Side-chain substitutions in a minibinder against an HDIG-domain protein

The target was a putative nucleotidyltransferase with an HDIG domain, from Eubacteriales.

Target sequence: MSSKYEVNQEIKAGVMASMPIIGEINDVKLRDKVLDAWALTLEENEFKRMEEIPGLPVLGEYCSQPKHITAVTKMVLGMVECMNEALEEPLKLDRDLLLACAICHDLGNPYEYNIRKRKRWEEHPSKEGYPCLRHTFYGAHIALTVGLPEAVAHACACHSPEGQFVERSLGTTILYHVDDAFWKILRSAYEIS

The site was a group of helices and adjoining loops, against which a 63-residue minibinder placed its first and second helices.

Starting binder sequence: SREEDLREMVRFAIHVLRKIENPRFLEALGELYGSYIARYAAGVLERDPELRREFEEALARAR

Here is the predicted structure of the unmutated complex.
């Protein structure tokens, strides 16, 4: 169930251009809400383009946000395919919903990576609550604002280590491990601690 | 401002806690958000009794 919101159509078009994999979501209404969610989180946090956001702050030179999301989304689909080939019964997953979860998992990153807010948080962590203004929390808020399914909000909230305190959905379990593997492989390949 | 950011945080928490239907997910988020807001936004809630009431109602849903 969506809340009232408005999106900048130029930013929205840019989201699609940055992550064409969004076009693989067949459900038109779901696909449009994914675009709305990214456009909204970008504008609310003073970004105009996905490429302005690092995939991770200290690793941004290696991977931008849209490239990270695209790669993780493809890896999620590949993992499901490989597992289904090995299993007697395929994993019970909705492909469109899984795509939406993977594409949206970092909806909170524009909030967390807003340069003005991060500076304040880093200067006074005990008072400002770093990292209490968490990307997972804001991402869930955005997903629910545009009326994305609760499964997408769950992926936003639980794809990172704090999801260990929640029983992750099957889709979010896959996403968590793929996302974690992406960064661990990158750190290993480039000898980063 | 910092107070505006903390007020926003409380509103985001209220929104999420009101919308989540899965009871285990809601309970976990209620505990997490309750802890953060009590630590960082207690002053904001003290100065804004209506926001405090709304947050307490949303948080009660998670129990």
């Amino acid at each position: 169930m969506s809340s009232k919101y408005e999106v900048n159509q130029e930013i929205k078009a840019g989201v699609m251009a940055s992550m064409p994999i969004i076009g693989e979501i067949n459900d038109v209404k779901l696909r449009d809400k994914v675009l709305d969610a990214w456009a909204l989180t970008l504008e609310e946090n003073e970004f105009k383009r996905m490429e302005e956001i690092p995939g991770l702050p200290v690793l941004g030179e290696y991977c931008s946000q849209p490239k990270h999301i695209t790669a993780v989304t493809k890896m999620v689909l590949g993992m499901v395919e490989c597992m289904n080939e090995a299993l007697e019964e395929p994993l019970k997953l909705d492909r469109d919903l899984l795509l939406a979860c993977a594409i949206c998992h970092d909806l909170g990153n524009p909030y967390e990576y807003n340069i003005r807010k991060r500076k304040r948080w880093e200067e006074h962590p005990s008072k400002e609550g770093y990292p209490c203004l968490r990307h997972t929390f804001y991402g869930a808020h955005i997903a629910l604002t545009v009326g994305l399914p609760e499964a997408v909000a769950h992926a936003c909230a639980c794809h990172s280590p704090e999801g260990q305190f929640v029983e992750r959905s099957l889709g979010t379990t896959i996403l968590y491990h793929v996302d974690d593997a992406f960064w661990k492989i990158l750190r290993s390949a480039y000898e980063i601690s | 401002s910092r107070e505006e950011d903390l007020r926003e945080m409380v509103r985001f928490a209220i929104h999420v806690l009101r919308k989540i239907e899965n009871p285990r997910f809601l309970e976990a988020l209620g505990e997490l958000y309750g802890s953060y807001i009590a630590r960082y936004a207690a002053g904001v809630l003290e100065r804004d009794p209506e926001l405090r009431r709304e947050f307490e109602e949303a948080l009660a849903r998670a129990r």

Target residues L133, F137, Y138, A140, H141 and L144 formed a largely nonpolar surface, and the site also included the charged K117, R120, E128, E150, E162 and E167. All structures and changes in binding were computed, not measured. Each variant was made from and compared with the parent sequence, meaning the best design up to that point. Substitutions always refer to the binder.

The first variant, F12->L, replaced a helix 1 ring that lay against target Y111, Y138 and H141. Predicted affinity decreased, and the parent sequence was kept. Leucine reached target L133 and F137 but left Y111, while binder F25 and Y40 lost contact with target C158 and C132, respectively. The new packing apparently did not repay these losses.

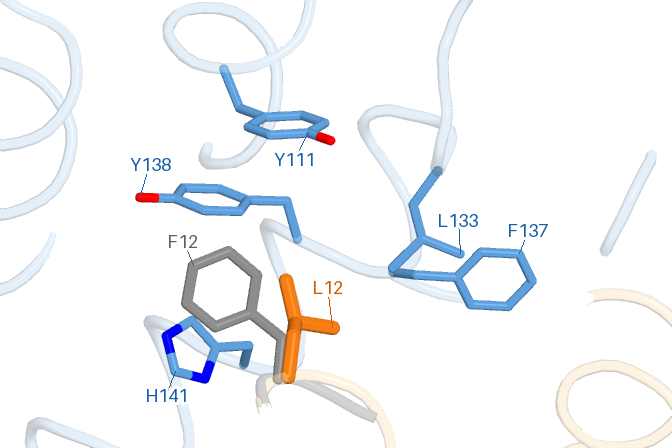
F12->L, with the old side chain in gray, the new one in orange, and target Y111, L133, F137, Y138 and H141 in blue. Only one of the repeated predictions is pictured each time, with dashes for its possible hydrogen bonds; the text counts only contacts that most of the models share.

In E21->H/Y40->H, the original loop glutamate hydrogen-bonded through its backbone to target E150, despite their like charges, and the tyrosine rested on target G129 and C132. The variant underperformed severely in silico and was dropped. It could not be placed reliably on the target, so neither histidine could be singled out as the cause.

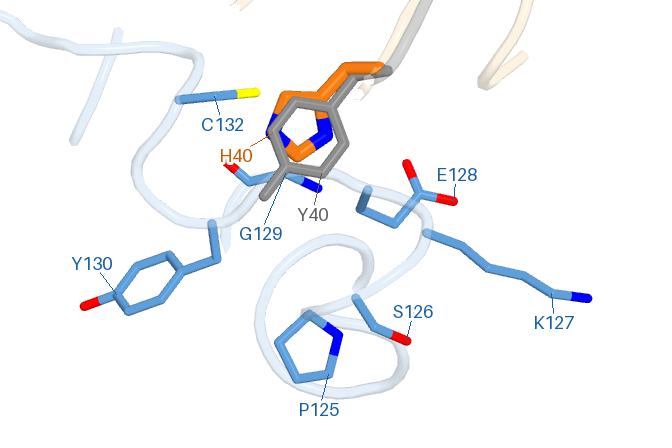
Y40->H, overlaid on the parent's pose near target E128, G129, Y130 and C132.

D5->Y/I20->A changed an aspartate that formed a salt bridge with target R120 and a loop isoleucine that touched target E150. Predicted affinity fell sharply, and both original residues were retained. No dependable binding mode emerged. Removing the charge pair, shrinking the nonpolar loop residue, or both may have been responsible.

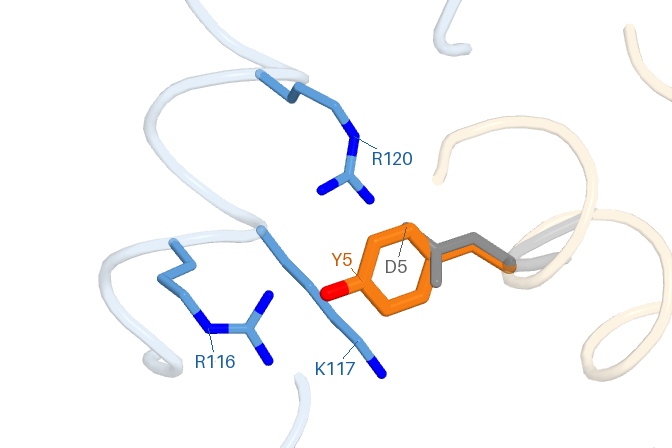
D5->Y, superimposed on the parent's pose beside target R116, K117 and R120.

V16->I added a carbon to a helix 1 residue seated against target A140, H141 and L144. This variant outperformed the starting design in silico and became the parent sequence. Isoleucine kept those neighbors and also reached target F137, as did binder M9. Fuller packing of this nonpolar patch probably outweighed losses elsewhere, including a hydrogen bond from binder H15 to target S3.

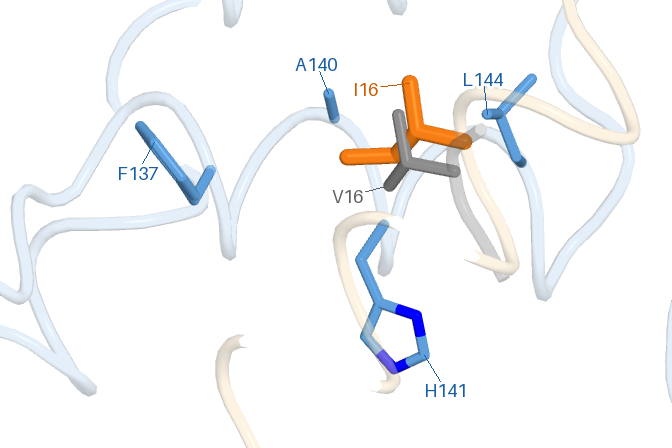
V16->I among target F137, A140, H141 and L144.

H15->E/E21->R replaced a histidine that hydrogen-bonded to target H141 and lay along L144 and T145, and reversed the loop charge near target E150. A large decrease in predicted affinity ruled the pair out. Arginine might have been expected to suit the acidic E150, but without a credible pose its effect could not be separated from that of a new carboxylate near target L144.

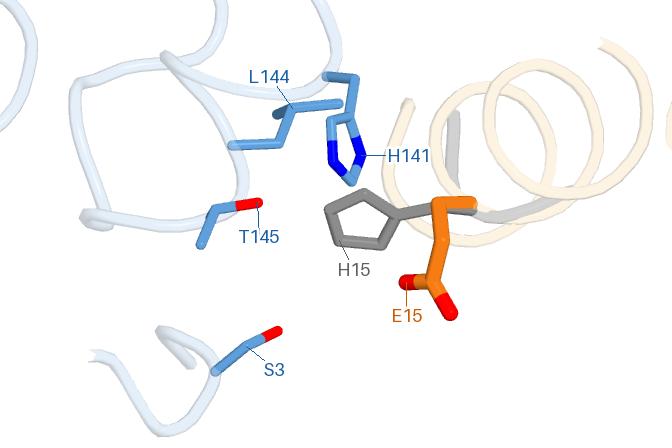
H15->E, overlaid on the parent's pose with target S3, H141, L144 and T145.

Next came E8->N/Y40->K. In the parent sequence, E8 formed a salt bridge with target K117 and a hydrogen bond with target Y111, whereas Y40 had no persistent partner. The variant underperformed by a wide margin in silico and was discarded. Its placement was uncertain. The shorter, neutral asparagine could not supply the salt bridge, although the lysine may also have contributed.

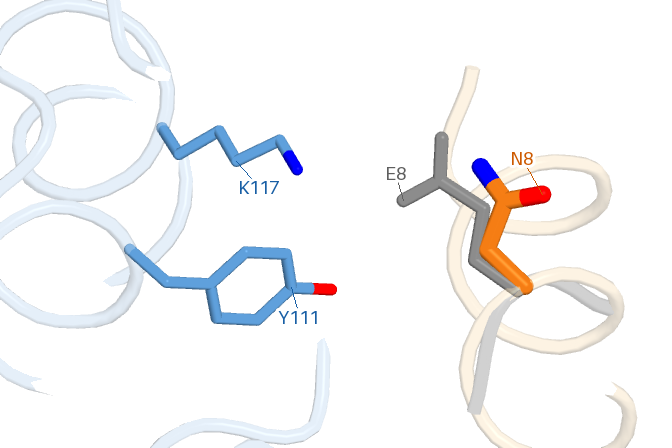
E8->N, laid onto the parent's pose next to target Y111 and K117.

N22->H/F25->L altered a loop residue whose backbone bonded to target E150, together with a helix 2 ring lying against target E150, H154, C158 and V166. Predicted affinity decreased greatly, leaving the parent sequence in place. The complex was not modelled with confidence. Leucine may have been too small for the surface that the ring had covered, but the loop substitution confounded that reading.

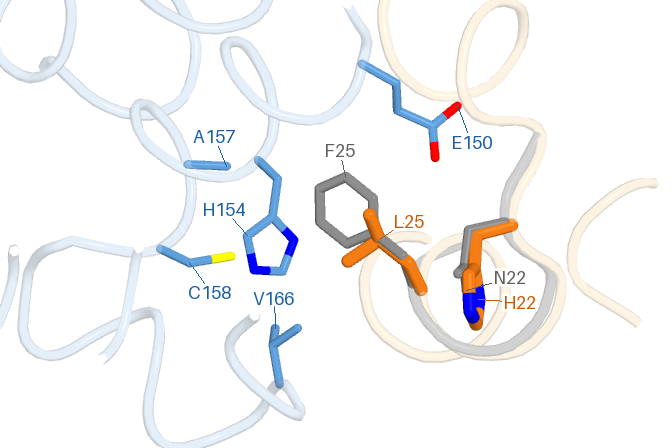
N22->H/F25->L, superimposed on the parent's pose with target E150, H154, A157, C158 and V166.

L32->K put a positive charge on helix 2, where leucine only grazed target E162. The variant fell far below the parent sequence in silico and was not kept. No reliable pose supported a salt bridge to E162, and so slight an original contact did not explain the loss. Leucine may have supported the binder's fold or occupied a space too sheltered for a charge.

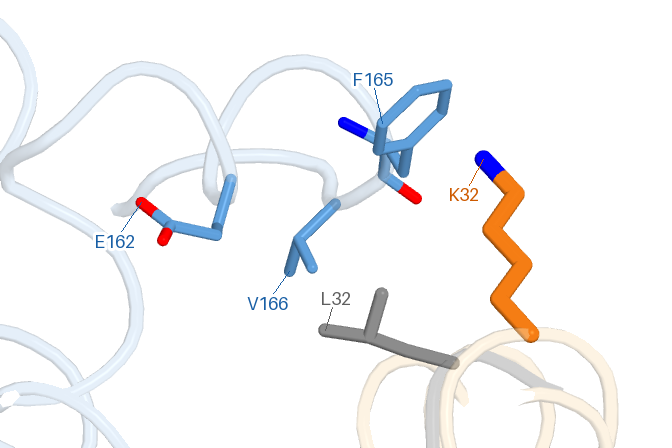
L32->K, overlaid on the parent's pose near target E162, F165 and V166.

R2->H exchanged an arginine that lay against target K127 and E128 and hydrogen-bonded to the K127 backbone. Predicted affinity was essentially unchanged, so arginine stayed. Histidine preserved those contacts and added hydrogen bonding to target E128, which may have been worth little on a loop where water could compete.

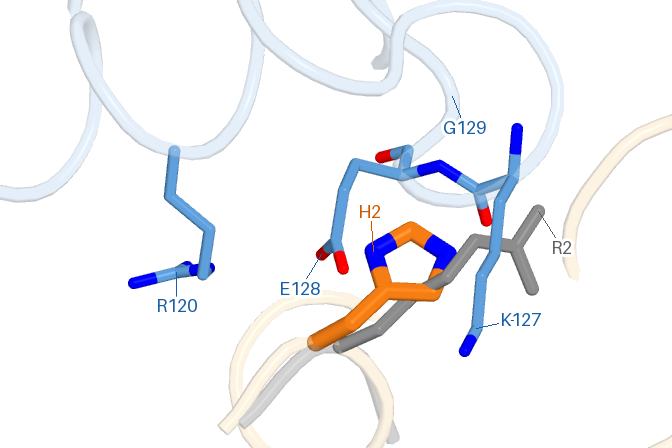
R2->H beside target R120, K127, E128 and G129.

M9->F/F12->L moved an aromatic ring along helix 1. M9 had touched target L133 and F137, and F12 had touched target Y111, Y138 and H141. The combination markedly underperformed in silico and was set aside. No trustworthy pose was obtained. A rigid ring may have fitted poorly in place of flexible methionine, but leucine at position 12 had already been unfavorable alone.

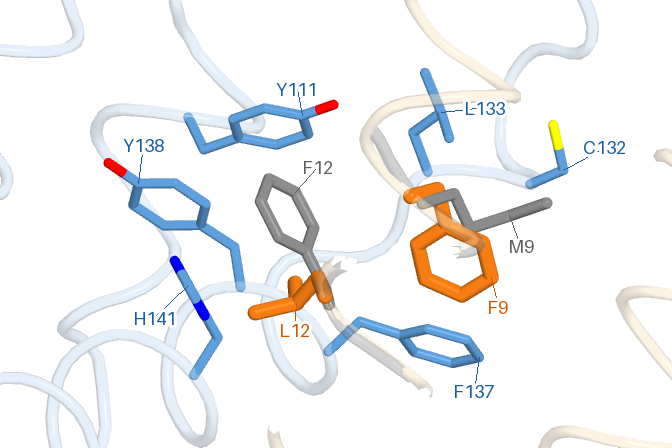
M9->F/F12->L, laid onto the parent's pose among target Y111, L133, F137, Y138 and H141.

K19->R/N22->S replaced a lysine that leaned on target L144 and bonded to the backbone of target M1, along with the asparagine whose backbone engaged target E150. Predicted affinity decreased, and neither substitution was carried forward. The original contacts of both positions survived, with new hydrogen bonds from arginine to target S3 and from serine to target E150. Binder M9, however, lost target F137, suggesting that the added polar contacts did not offset poorer nonpolar packing.

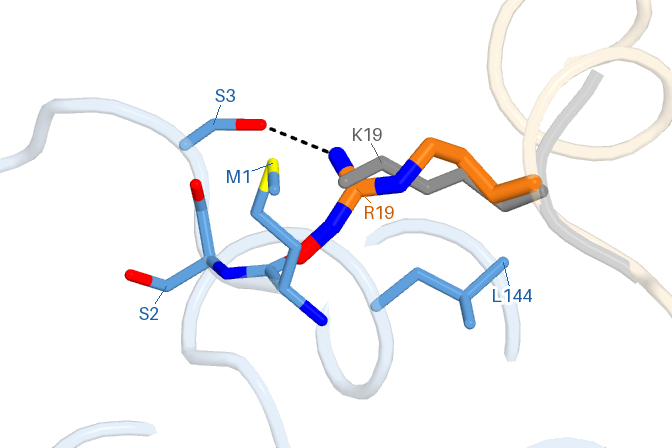
K19->R with target M1, S2, S3 and L144.

E8->Q neutralized the glutamate that engaged target Y111 and K117 while preserving its length. The variant underperformed in silico, and glutamate was retained. Glutamine kept the hydrogen bond to Y111 but lost the salt bridge to K117, which pointed to the negative charge as the useful feature.

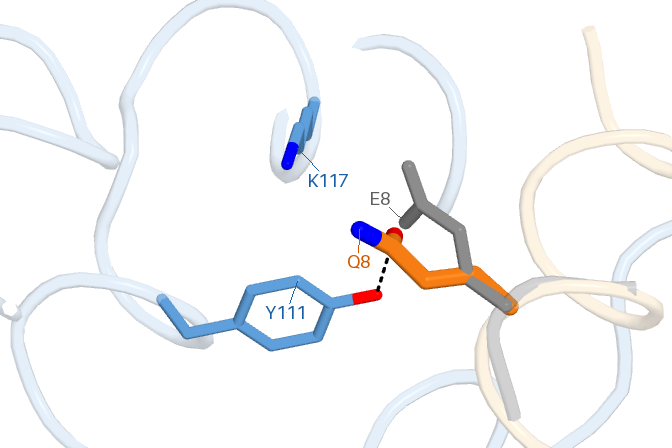
E8->Q next to target Y111 and K117.

H15->N/Y36->F changed the histidine lying on target H141, L144 and T145, and a tyrosine that touched target C132 and F137 and bonded to the C132 backbone. The variant roughly matched the parent sequence in silico and did not replace it. Asparagine hydrogen-bonded to target H141 but covered less surface, and phenylalanine only brushed C132. The tyrosine's hydrogen bond thus appeared dispensable, at least in this pairing.

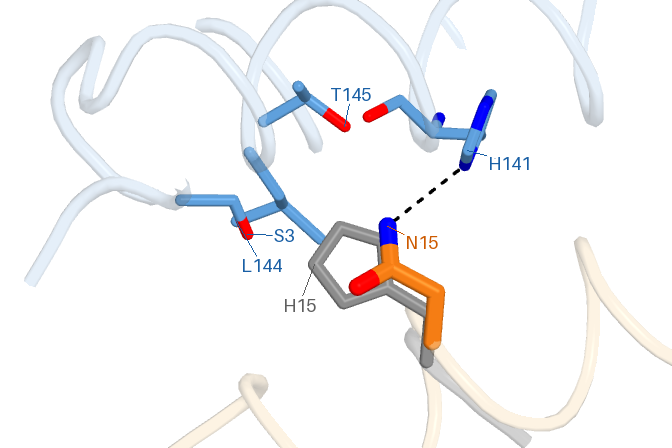
H15->N near target S3, H141, L144 and T145.

F12->L was then tried alone in the parent sequence carrying I16, where the ring still met target Y111, Y138 and H141. Predicted affinity dropped steeply, and phenylalanine remained. Leucine touched only Y138 and H141, without its earlier reach to target L133 and F137. Binder R2 and Y36 also lost packing against target K127 and C132, respectively. Leucine again seemed a poor fit for this surface.

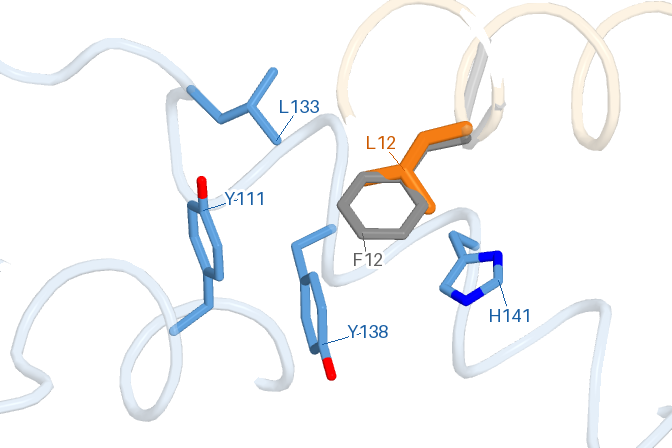
F12->L among target Y111, L133, Y138 and H141.

A28->G/Y36->L reduced the size of two helix 2 residues, an alanine touching target V166 and the tyrosine engaging target C132 and F137. Predicted affinity increased, making this variant the parent sequence. Glycine made only marginal contact, while leucine settled against target L133. Binder F25 traded target V166 for A153 and A157, and binder R2 gained a salt bridge to target E128. The smaller residues may have let helix 2 seat better, although neither was tested alone.

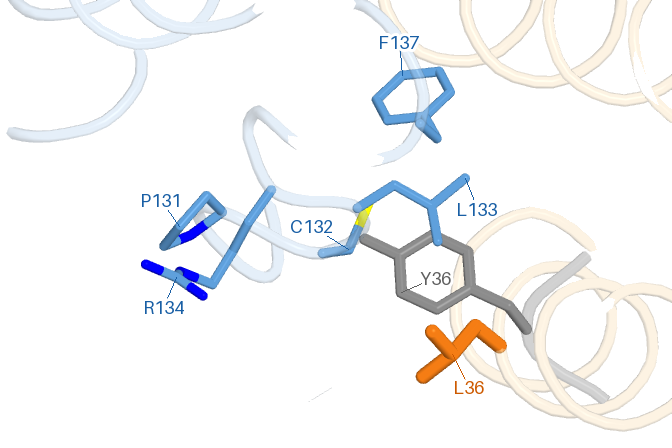
Y36->L with target P131, C132, L133, R134 and F137.

In F12->I/I20->V, the outgoing phenylalanine contacted target Y111, F137, Y138 and H141, and the loop isoleucine contacted target L144 and E150. Predicted affinity held about level, and the parent sequence stood. I12 kept all of the ring's partners except Y111, and V20 kept only E150. Neither an aromatic ring nor the Y111 contact therefore seemed essential, and isoleucine's branching close to the backbone may have suited position 12 better than leucine's shape.

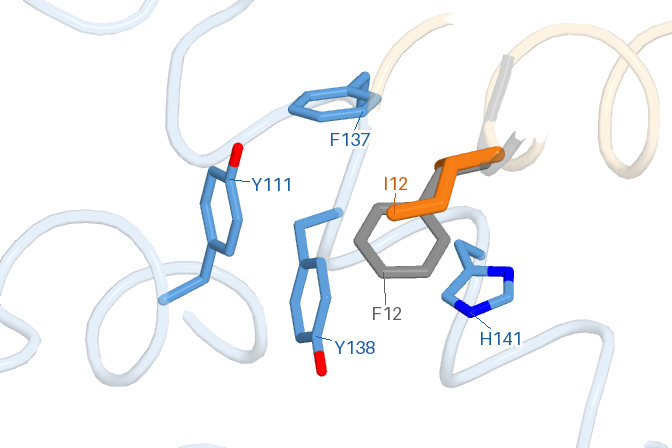
F12->I beside target Y111, F137, Y138 and H141.

R2->Y/F12->I combined the same replacement of F12 with that of an arginine that paired with target E128 but sat near the positive charge of target K127. The variant outperformed the parent sequence in silico and succeeded it. Tyrosine lay against target W121 and H124 and hydrogen-bonded to the target Y130 backbone, while I12 again met target F137, Y138 and H141. Because F12->I had brought no gain in its previous pairing, the new aromatic packing was the likelier source of improvement, though it was not isolated.

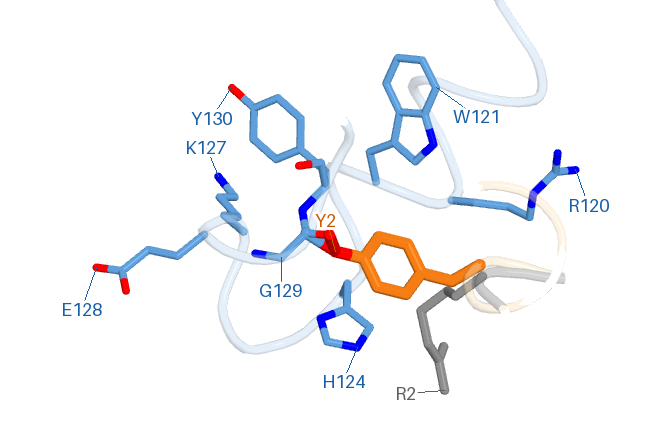
R2->Y among target W121, H124, K127, E128 and Y130.

A13->F/Y33->F enlarged an alanine that scarcely reached target L133 and F137 and removed the hydroxyl from a tyrosine resting on both. Predicted affinity decreased substantially, and the variant was rejected. F13 found no stable target contact, F33 kept only F137, and binder M9 and I12 both lost F137. The added bulk may have disturbed the arrangement of the binder's helices, although a role for the missing hydroxyl could not be excluded.

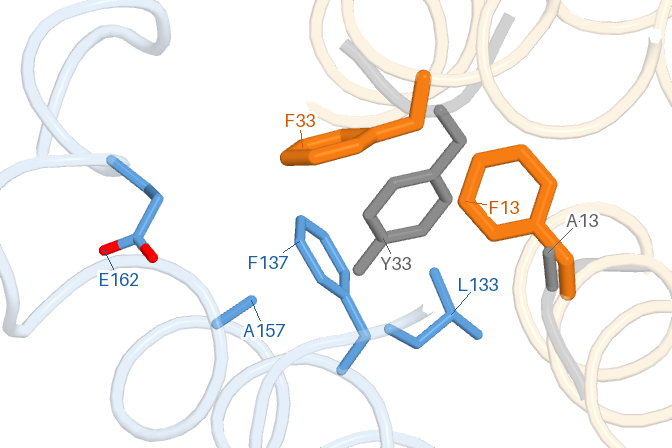
A13->F/Y33->F with target L133, F137, A157 and E162.

The best design overall carried R2->Y/F12->I/V16->I/A28->G/Y36->L. It far outperformed the starting design in silico, and its interface was predicted with confidence.

Final binder sequence: SYEEDLREMVRIAIHILRKIENPRFLEGLGELYGSLIARYAAGVLERDPELRREFEEALARAR

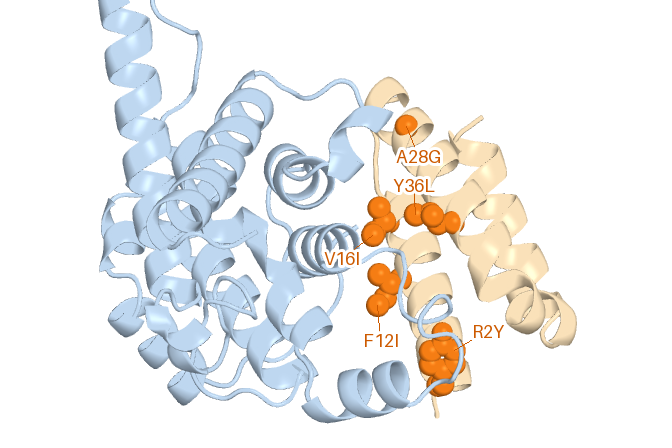
The whole final complex, with the target in pale blue, the binder in pale orange, and side chains that differ from the start as orange spheres.

Taken together, the predictions favored closely fitted nonpolar side chains over target L133, F137, Y138, H141 and L144. Binder M9, I12 and I16 supplied these from helix 1, joined by Y33, L36 and I37 from helix 2. Isoleucine was preferred to valine at position 16, and position 12 accepted phenylalanine or isoleucine. The best design also placed Y2 against target W121 and H124, F25 against target A153, H154, A157 and C158, and a glycine at position 28, although the evidence for these choices, and for L36, came from paired substitutions.

Among polar contacts, the predictions favored an acidic residue at binder position 8, facing target K117. The best design also retained salt bridges from D5 to target R120 and from R24 to target E167, a hydrogen bond from position 15 to target H141, and backbone hydrogen bonds from the loop to target E150. They most directly disfavored leucine at position 12, lysine at position 32 and loss of charge at position 8. Less certainly, they argued against phenylalanine at positions 9 and 13 and against replacing E21 or Y40. Extra peripheral hydrogen bonds were not enough to increase predicted affinity.